# A Nanobody on an Acidic Surface: Substitutions Against a DUF6292 Domain

Consider the problem this site posed. Aspartates and glutamates crowded its rim, while between them lay a patch of leucine, alanine and aromatic side chains. A binder had to answer the charge, cover the greasy patch, and follow loops that offered mostly backbone to hold. The target was a DUF6292 domain-containing protein from Pseudonocardiaceae, and the binder was a nanobody, whose three CDR loops do most of the touching. Every structure and every outcome here was computed from modeled complexes; none was measured.

Target sequence: MPVRHPHTRDAVWGHLAEVTEALGVGLESCTVDHDSPISAYVALDERLPTHPERDVALLWDEIHGWAVAIETHSGEDLIVLRYLGGETATPRPAQVARFVTAVREDDHSVGQLTPPDFGVLPALNE

Starting nanobody: QVQLVETGGGLVQAGGSLRLSCATSGFIPNVYSKGWYRQAPGKERELVASIFNGGRKLYADSVKGRFTISRDNAKNTISLEMNSLKPDDTAVYYCNIKTLSGGYQSNWGQGTQVTVSS

A model of the two together, with the target as the first chain:
Amino acid sequence: MPVRHPHTRDAVWGHLAEVTEALGVGLESCTVDHDSPISAYVALDERLPTHPERDVALLWDEIHGWAVAIETHSGEDLIVLRYLGGETATPRPAQVARFVTAVREDDHSVGQLTPPDFGVLPALNE
Amino acid sequence: QVQLVETGGGLVQAGGSLRLSCATSGFIPNVYSKGWYRQAPGKERELVASIFNGGRKLYADSVKGRFTISRDNAKNTISLEMNSLKPDDTAVYYCNIKTLSGGYQSNWGQGTQVTVSS
């Protein structure tokens, strides 16, 4: 049964816990901003071979889903390299892990350049 | 330290227009999004419009088609063009820049009052 994704702190942290476990990183690598649209940041410890001088971030927000980005030092926007896409902003953790691996391997068969739009559903009890 | 200063608020008749501007200063690395929020008396702060990295814009349903967000990175400004204003748009409008620097950091302005009279 499809589950509507409430805009609650617990639901976002639950998904993050599953994804970080699948990635082999701890929740201490995550932050969440609860202002709408809810968003999350996961710091990754390995850089990409394609961008060896930049820190890598795994991003999530309820509109765009998961994405891999590189950080800058110069006051520029974050550079998003690829979005996971798919049917939901909260896919199975294994799908997110496979996406991160594909980006690290420069395998373009997973993910997409165009940002998706998953929309925001109201919280069930709000 | 980052400073955000909103201007352009005021009193306007319903159906009228205003343009808000936000001047930003200070070192602002790794911008995730820039946007406008508003808070009416007795209500929670709500998103009005955002520009994400890469230029994608997001609007609250209540303002789609009437408001346009824009940015000028050379001038360090974020603007909100507000047309066809309604009394329900009355609120304090806040500029926001969200950055990533070892974690999330939201930076807020002091706000500018917009009052739409019927």
């Amino acid at each position: 049964m499809p589950v509507r994704h409430p805009h609650t702190r617990d639901a976002v942290w639950g998904h993050l816990a599953e994804v970080t476990e699948a990635l082999g990183v701890g929740l201490e690598s995550c932050t969440v901003d609860h202002d709408s649209p809810i968003s999350a940041y996961v710091a990754l410890d390995e850089r990409l071979p394609t961008h060896p001088e930049r820190d890598v971030a795994l991003l999530w927000d309820e509109i765009h889903g998961w994405a891999v980005a590189i950080e800058t030092h110069s006051g520029e926007d974050l550079i998003v390299l690829r979005y996971l896409g798919g049917e939901t902003a909260t896919p199975r953790p294994a799908q997110v892990a496979r996406f991160v691996t594909a980006v690290r391997e420069d395998d373009h068969s997973v993910g997409q350049l165009t940002p998706p739009d998953f929309g925001v559903l109201p919280a069930l009890n709000e | 330290q980052v400073q955000l200063v909103e201007t352009g608020g005021g009193l306007v008749q319903a159906g009228g227009s205003l343009r808000l501007s936000c001047a930003t200063s200070g070192f602002i690395p790794n911008v995730y999004s820039k946007g406008w929020y508003r808070q009416a008396p007795g209500k929670e702060r709500e998103l009005v419009a955002s520009i994400f990295n890469g230029g994608r814009k997001l609007y609250a349903d209540s303002v789609k088609g009437r408001f346009t967000i824009s940015r000028d990175n050379a001038k360090n400004t974020i603007s909100l063009e507000m047309n066809s204003l309604k009394p329900d748009d009355t609120a304090v409008y806040y500029c926001n820049i969200k950055t990533l620097s070892g974690g999330y950091q939201s930076n807020w302005g002091q706000g500018t009052q917009v009052t739409v009279s019927s």

In the starting model, the binder's R45, R71 and K98 paired with the target's D35, D77 and D33. Its L100 covered the target's Y41 and L78, and its CDR1 ran alongside the target's E71 to L78 stretch. This design was the first current lead, and each trial changed two residues of whichever lead then stood.

## Trial 1: F27W and S33T

Both substitutions sat in CDR1. F27 made only light contact with the target's H73, S74 and G75, and S33 had no steady partner. The entry for F27W with S33T listed its predicted effect on binding as favorable, a plain gain, and the pair became the current lead. W27 now rested more firmly against S74, while T33 still touched nothing steadily. The larger aromatic surface at 27 may have helped, but the two changes were never separated.

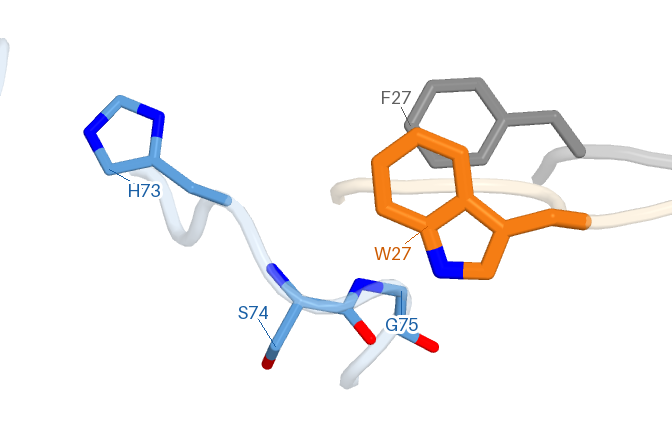
F27W in close-up, with the old side chain gray, the new one orange, and target residues H73, S74 and G75 blue. Throughout, dashed lines are the polar contacts of just the one model drawn; some don't hold up in repeat predictions, and the text doesn't count them.

## Trial 2: V31N and L58Y

V31, in CDR1, held the target's L78 through a backbone-to-backbone hydrogen bond. L58, in CDR2, lightly brushed P37 and I63. The modeled interaction between the target and the V31N, L58Y variant suffered badly, so the lead stayed as it was. No reliable placement emerged for either new side chain. Both changes put a more polar residue where a greasy one had been, which may have been the trouble.

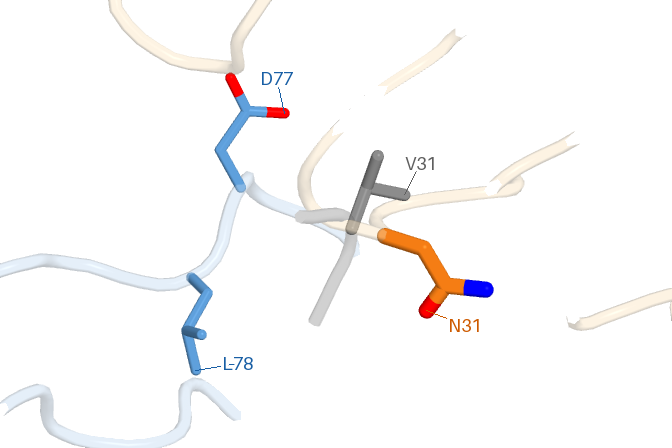
V31N laid onto the earlier design's pose, with target residues D77 and L78.

## Trial 3: P29S and N30G

These were CDR1 neighbors. P29 lightly touched the target's G75 and E76. N30 did far more: it lay against E71, T72 and L78, its side chain hydrogen-bonded to T72, and its backbone paired with E76. Would giving up that side chain cost binding? Logged for P29S with N30G, predicted affinity for the target: improved, plainly. The pair was carried forward.

S29 now reached the backbone of T72 and touched S74, while G30 kept backbone hydrogen bonds to T72 and E76. Elsewhere, the binder's G54 gained a backbone hydrogen bond to D77, and Y104 gained one to D33. The new polar contacts may have outweighed what N30 lost, though the contacts don't settle which change mattered.

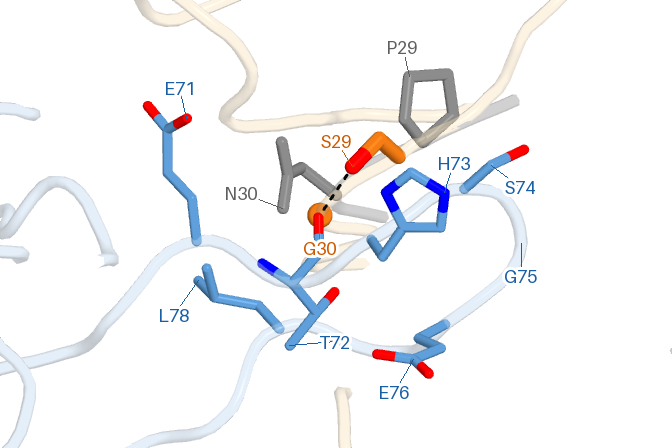
N30G and P29S, with target residues E71, T72, H73, S74, G75, E76 and L78.

## Trial 4: Y32L and Y104F

Y32, in CDR1, lay on the target's L59 and L78 and hydrogen-bonded to D61. Y104, in CDR3, covered T31, D33 and Y41 and hydrogen-bonded to D33 and S39. For the Y32L, Y104F variant, binding to the target probably deteriorated, and by a large margin, so the lead was kept. L32 still covered L59 and L78, and F104 still touched T31 and S39, but the hydrogen bonds from both positions were gone. The whole pose had also shifted, breaking backbone contacts at G30 and G54. Lost polar contacts were a likely cause, with the blame unassigned between the two.

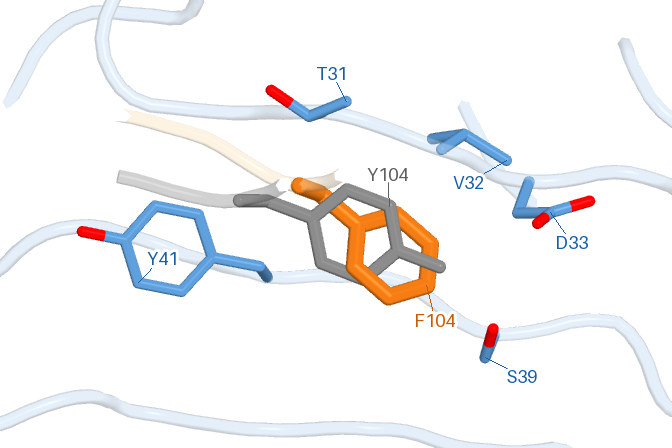
Y104F, with target residues T31, V32, D33, S39 and Y41.

## Trial 5: G54D and L100F

G54, in CDR2, offered its backbone to the target's D77. L100, in CDR3, sat among Y41, A57, L59 and L78. The entry for G54D with L100F listed its predicted effect on binding as strongly unfavorable, and the lead stood. The model could not place the new residues with any assurance. Both substitutions added bulk, so crowding was a reasonable suspicion.

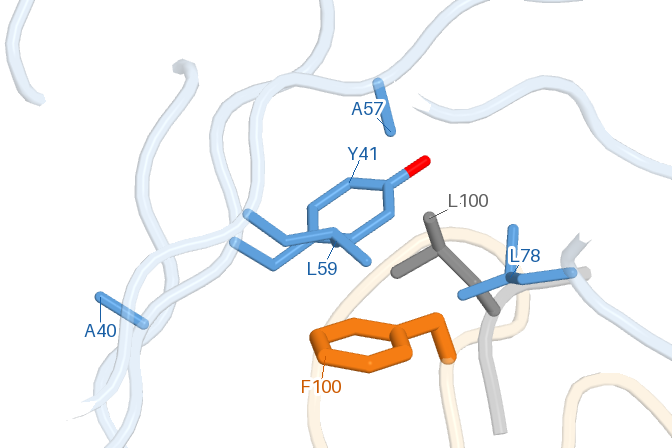
L100F, with target residues A40, Y41, A57, L59 and L78.

## Trial 6: G30A and Y32A

G30 made backbone hydrogen bonds to the target's T72 and E76; Y32 covered L59 and L78 and reached D61. The predicted interaction between the target and the G30A, Y32A variant suffered heavily, and the lead did not change. Neither alanine could be positioned with confidence. Y32A removed an entire aromatic ring, probably the greater loss, but no variant isolated it.

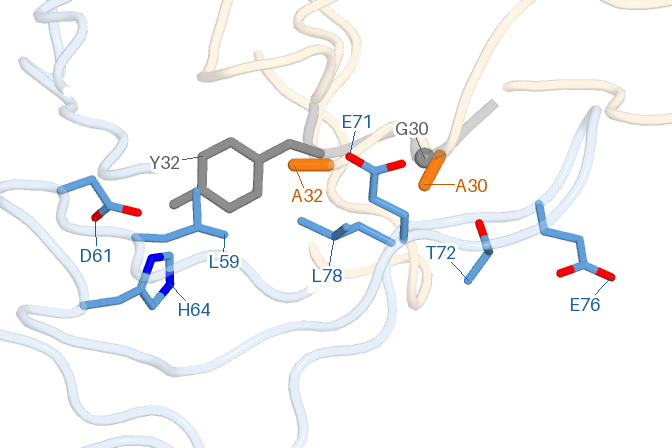
G30A and Y32A laid onto the earlier design's pose, with target residues L59, D61, H64, E71, T72, E76 and L78.

## Trial 7: F52I and L100P

F52, in CDR2, lay against the target's H64, and L100 again filled its place among Y41, A57, L59 and L78. Logged for F52I with L100P, predicted affinity for the target: much worsened. The lead remained. The resulting model was too uncertain to read contacts from. Proline stiffens a backbone, and that may have disturbed CDR3, although F52I also gave up an aromatic ring.

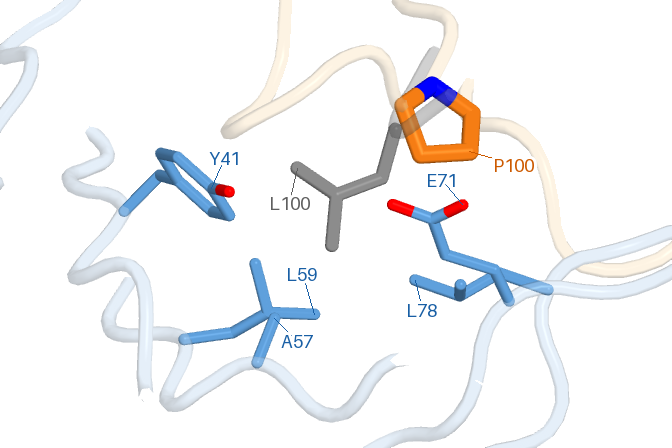
L100P laid onto the earlier design's pose, with target residues Y41, A57, L59, E71 and L78.

## Trial 8: W27F and Y32L

W27 rested on the target's S74, and Y32 still covered L59 and L78 while holding D61. W27F restored the starting design's residue; Y32L had appeared before with a different partner. For this variant, binding to the target probably deteriorated, again severely, and the lead was retained. No dependable contacts could be drawn for F27 or L32. Leucine lacked tyrosine's aromatic ring, which would fit both of its poor showings, but each time it had company.

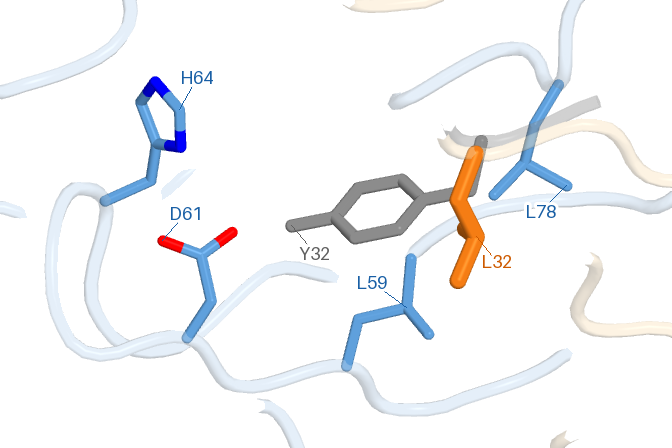
Y32L laid onto the earlier design's pose, with target residues L59, D61, H64 and L78.

## Trial 9: L100M and S101D

L100 kept its greasy contacts with the target's Y41, A57, L59 and L78, and its CDR3 neighbor S101 lightly touched E71. The entry for L100M with S101D listed its predicted effect on binding as unfavorable, and strongly so; the lead held. Where the new side chains would settle was left unresolved. S101D set a negative charge near the acidic E71, so repulsion was a plausible cause.

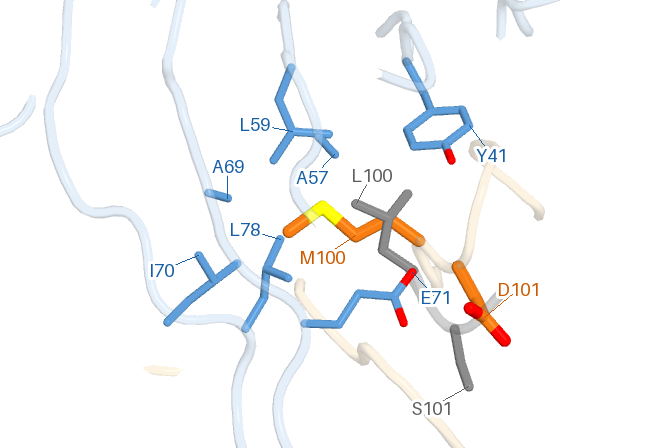
L100M and S101D laid onto the earlier design's pose, with target residues Y41, A57, L59, A69, I70, E71 and L78.

## Trial 10: G30S and Y32W

G30 used only its backbone, toward the target's T72 and E76. Y32 covered L59 and L78 and hydrogen-bonded to D61. The modeled interaction between the target and the G30S, Y32W variant benefited, a plain gain, and it became the current lead.

W32 spread over S39, A40, L59, W60 and L78, giving up the D61 hydrogen bond. S30 touched E71 and T72, and its side chain hydrogen-bonded to T72. Nearby, I28, S29 and V31 all gained contact with G75, while Y104 lost its hydrogen bond to S39. The broader aromatic cover at 32 probably repaid the lost bond, though S30 may have contributed too.

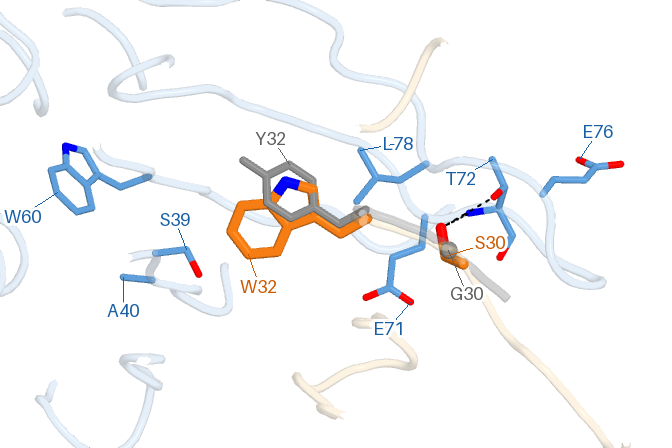
Y32W and G30S, with target residues S39, A40, W60, E71, T72, E76 and L78.

## Trial 11: S30E and Y104D

S30 now touched the target's E71 and hydrogen-bonded to T72, while Y104 covered T31, D33 and Y41 and hydrogen-bonded to D33. Logged for S30E with Y104D, predicted affinity for the target: much worsened. The lead was unchanged. The model settled on no clear arrangement for either acid. Each brought negative charge up against an acidic target residue, so repulsion was the likely reason.

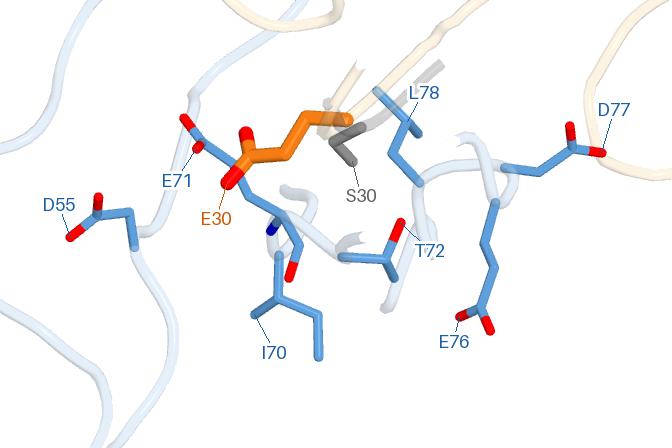
S30E laid onto the earlier design's pose, with target residues D55, I70, E71, T72, E76, D77 and L78.

## Trial 12: S30D and G103Q

S30 had the same contacts with the target's E71 and T72, and G103, in CDR3, gave a backbone hydrogen bond to Y41. For the S30D, G103Q variant, binding to the target probably deteriorated sharply, and the lead stayed. Its contacts could not be modeled with confidence. A shorter acid at 30 still faced E71, so charge remained a fair suspect, with G103Q not excluded.

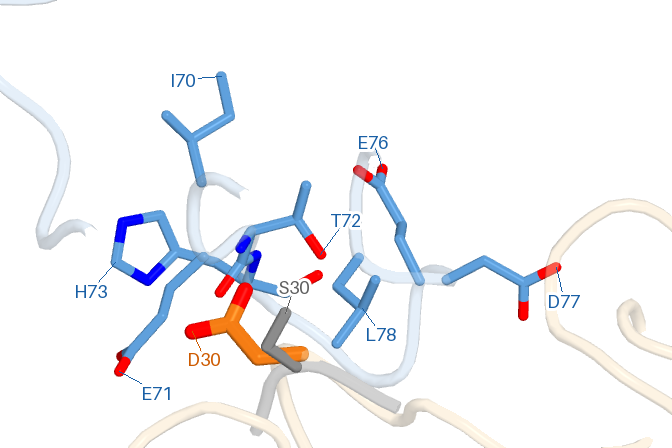
S30D laid onto the earlier design's pose, with target residues I70, E71, T72, H73, E76, D77 and L78.

## Trial 13: W27S and G102M

W27 lay against the target's S74, and G102, in CDR3, made a backbone hydrogen bond to E71. The entry for W27S with G102M listed its predicted effect on binding as strongly unfavorable, leaving the lead in place. Neither replacement had a trustworthy position. One lost an aromatic surface and the other added bulk to a glycine; either could have done the harm.

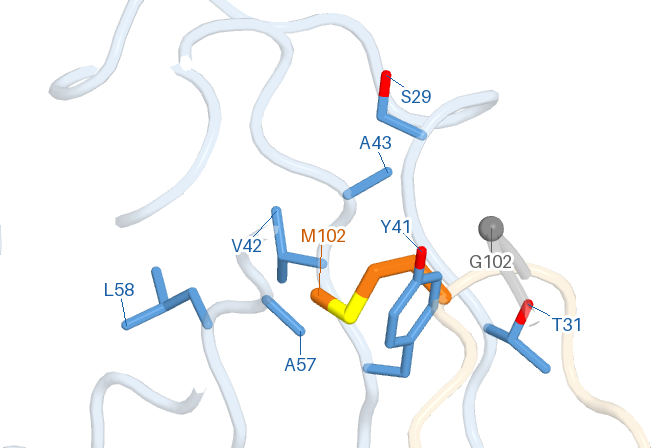
G102M laid onto the earlier design's pose, with target residues S29, T31, Y41, V42, A43, A57 and L58.

## Trial 14: G54R and K98Q

G54 still offered its backbone to the target's D77, and K98, in CDR3, formed a salt bridge with D33. The predicted interaction between the target and the G54R, K98Q variant suffered greatly, so the lead was kept. The model gave no firm view of the altered contacts. Glutamine carries no charge and could not replace that salt bridge, a likely part of the loss.

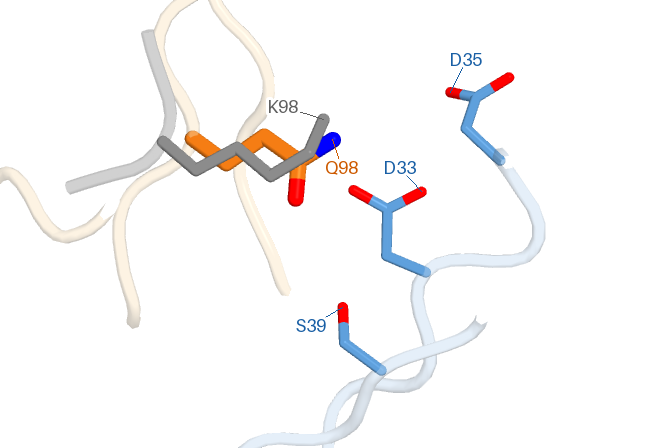
K98Q laid onto the earlier design's pose, with target residues D33, D35 and S39.

## Trial 15: W27S and G54R

Both substitutions had appeared before with other partners. W27 lay on the target's S74, and G54 held D77 through its backbone. Logged for W27S with G54R, predicted affinity for the target: much worsened, and the lead stood. Again the new contacts were left undefined. The arginine might have been expected to suit D77, yet its charge evidently did not rescue the variant; its bulk may have been the problem.

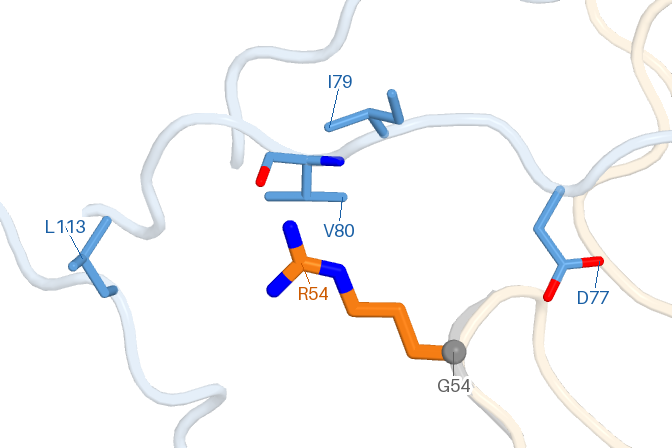
G54R laid onto the earlier design's pose, with target residues D77, I79, V80 and L113.

## The overall best

The variant from the G30S and Y32W trial finished as the overall best, predicted to bind far better than the starting design. It differed from the start by F27W, P29S, N30S, Y32W and S33T, all in CDR1.

Final nanobody: QVQLVETGGGLVQAGGSLRLSCATSGWISSVWTKGWYRQAPGKERELVASIFNGGRKLYADSVKGRFTISRDNAKNTISLEMNSLKPDDTAVYYCNIKTLSGGYQSNWGQGTQVTVSS

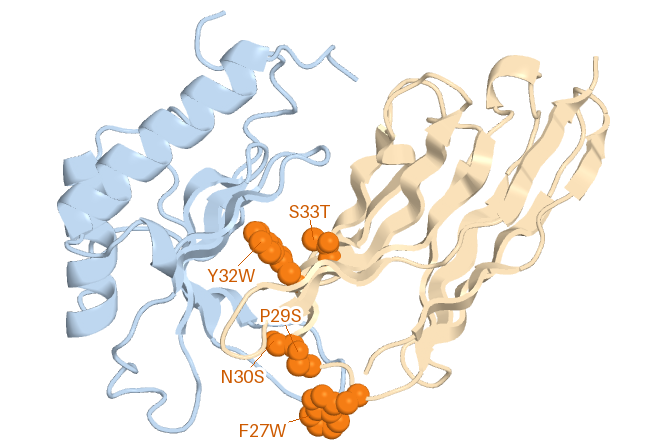
The whole final complex, with the target pale blue, the binder pale orange, and the side chains that differ from the start as orange spheres.

## What this target wanted from a binder

The predictions favored a broad aromatic at position 32, where tryptophan covered the target's L59, W60 and L78; leucine and alanine did poorly there, always alongside another change. They also favored tryptophan at 27, against S74, and a small, uncharged residue at 30. Serine suited 30 in the best design, while both acids failed in paired trials.

In CDR3, leucine at 100 was the choice to keep: phenylalanine, proline and methionine all appeared in losing pairs. Tyrosine at 104 and lysine at 98 both answered the target's D33. R45, R71 and R56 met D35, D77 and D117 in the final model, though none of the three was itself tested.

Glycines at 54, 102 and 103 touched the target through their backbones, and every pair that replaced one lost ground. The predictions therefore favored leaving them bare, keeping the positive charges, and adding no acids beside this acidic rim. Because substitutions always came in twos, these remain leanings rather than rules, and only experiment could show whether any of these designs binds.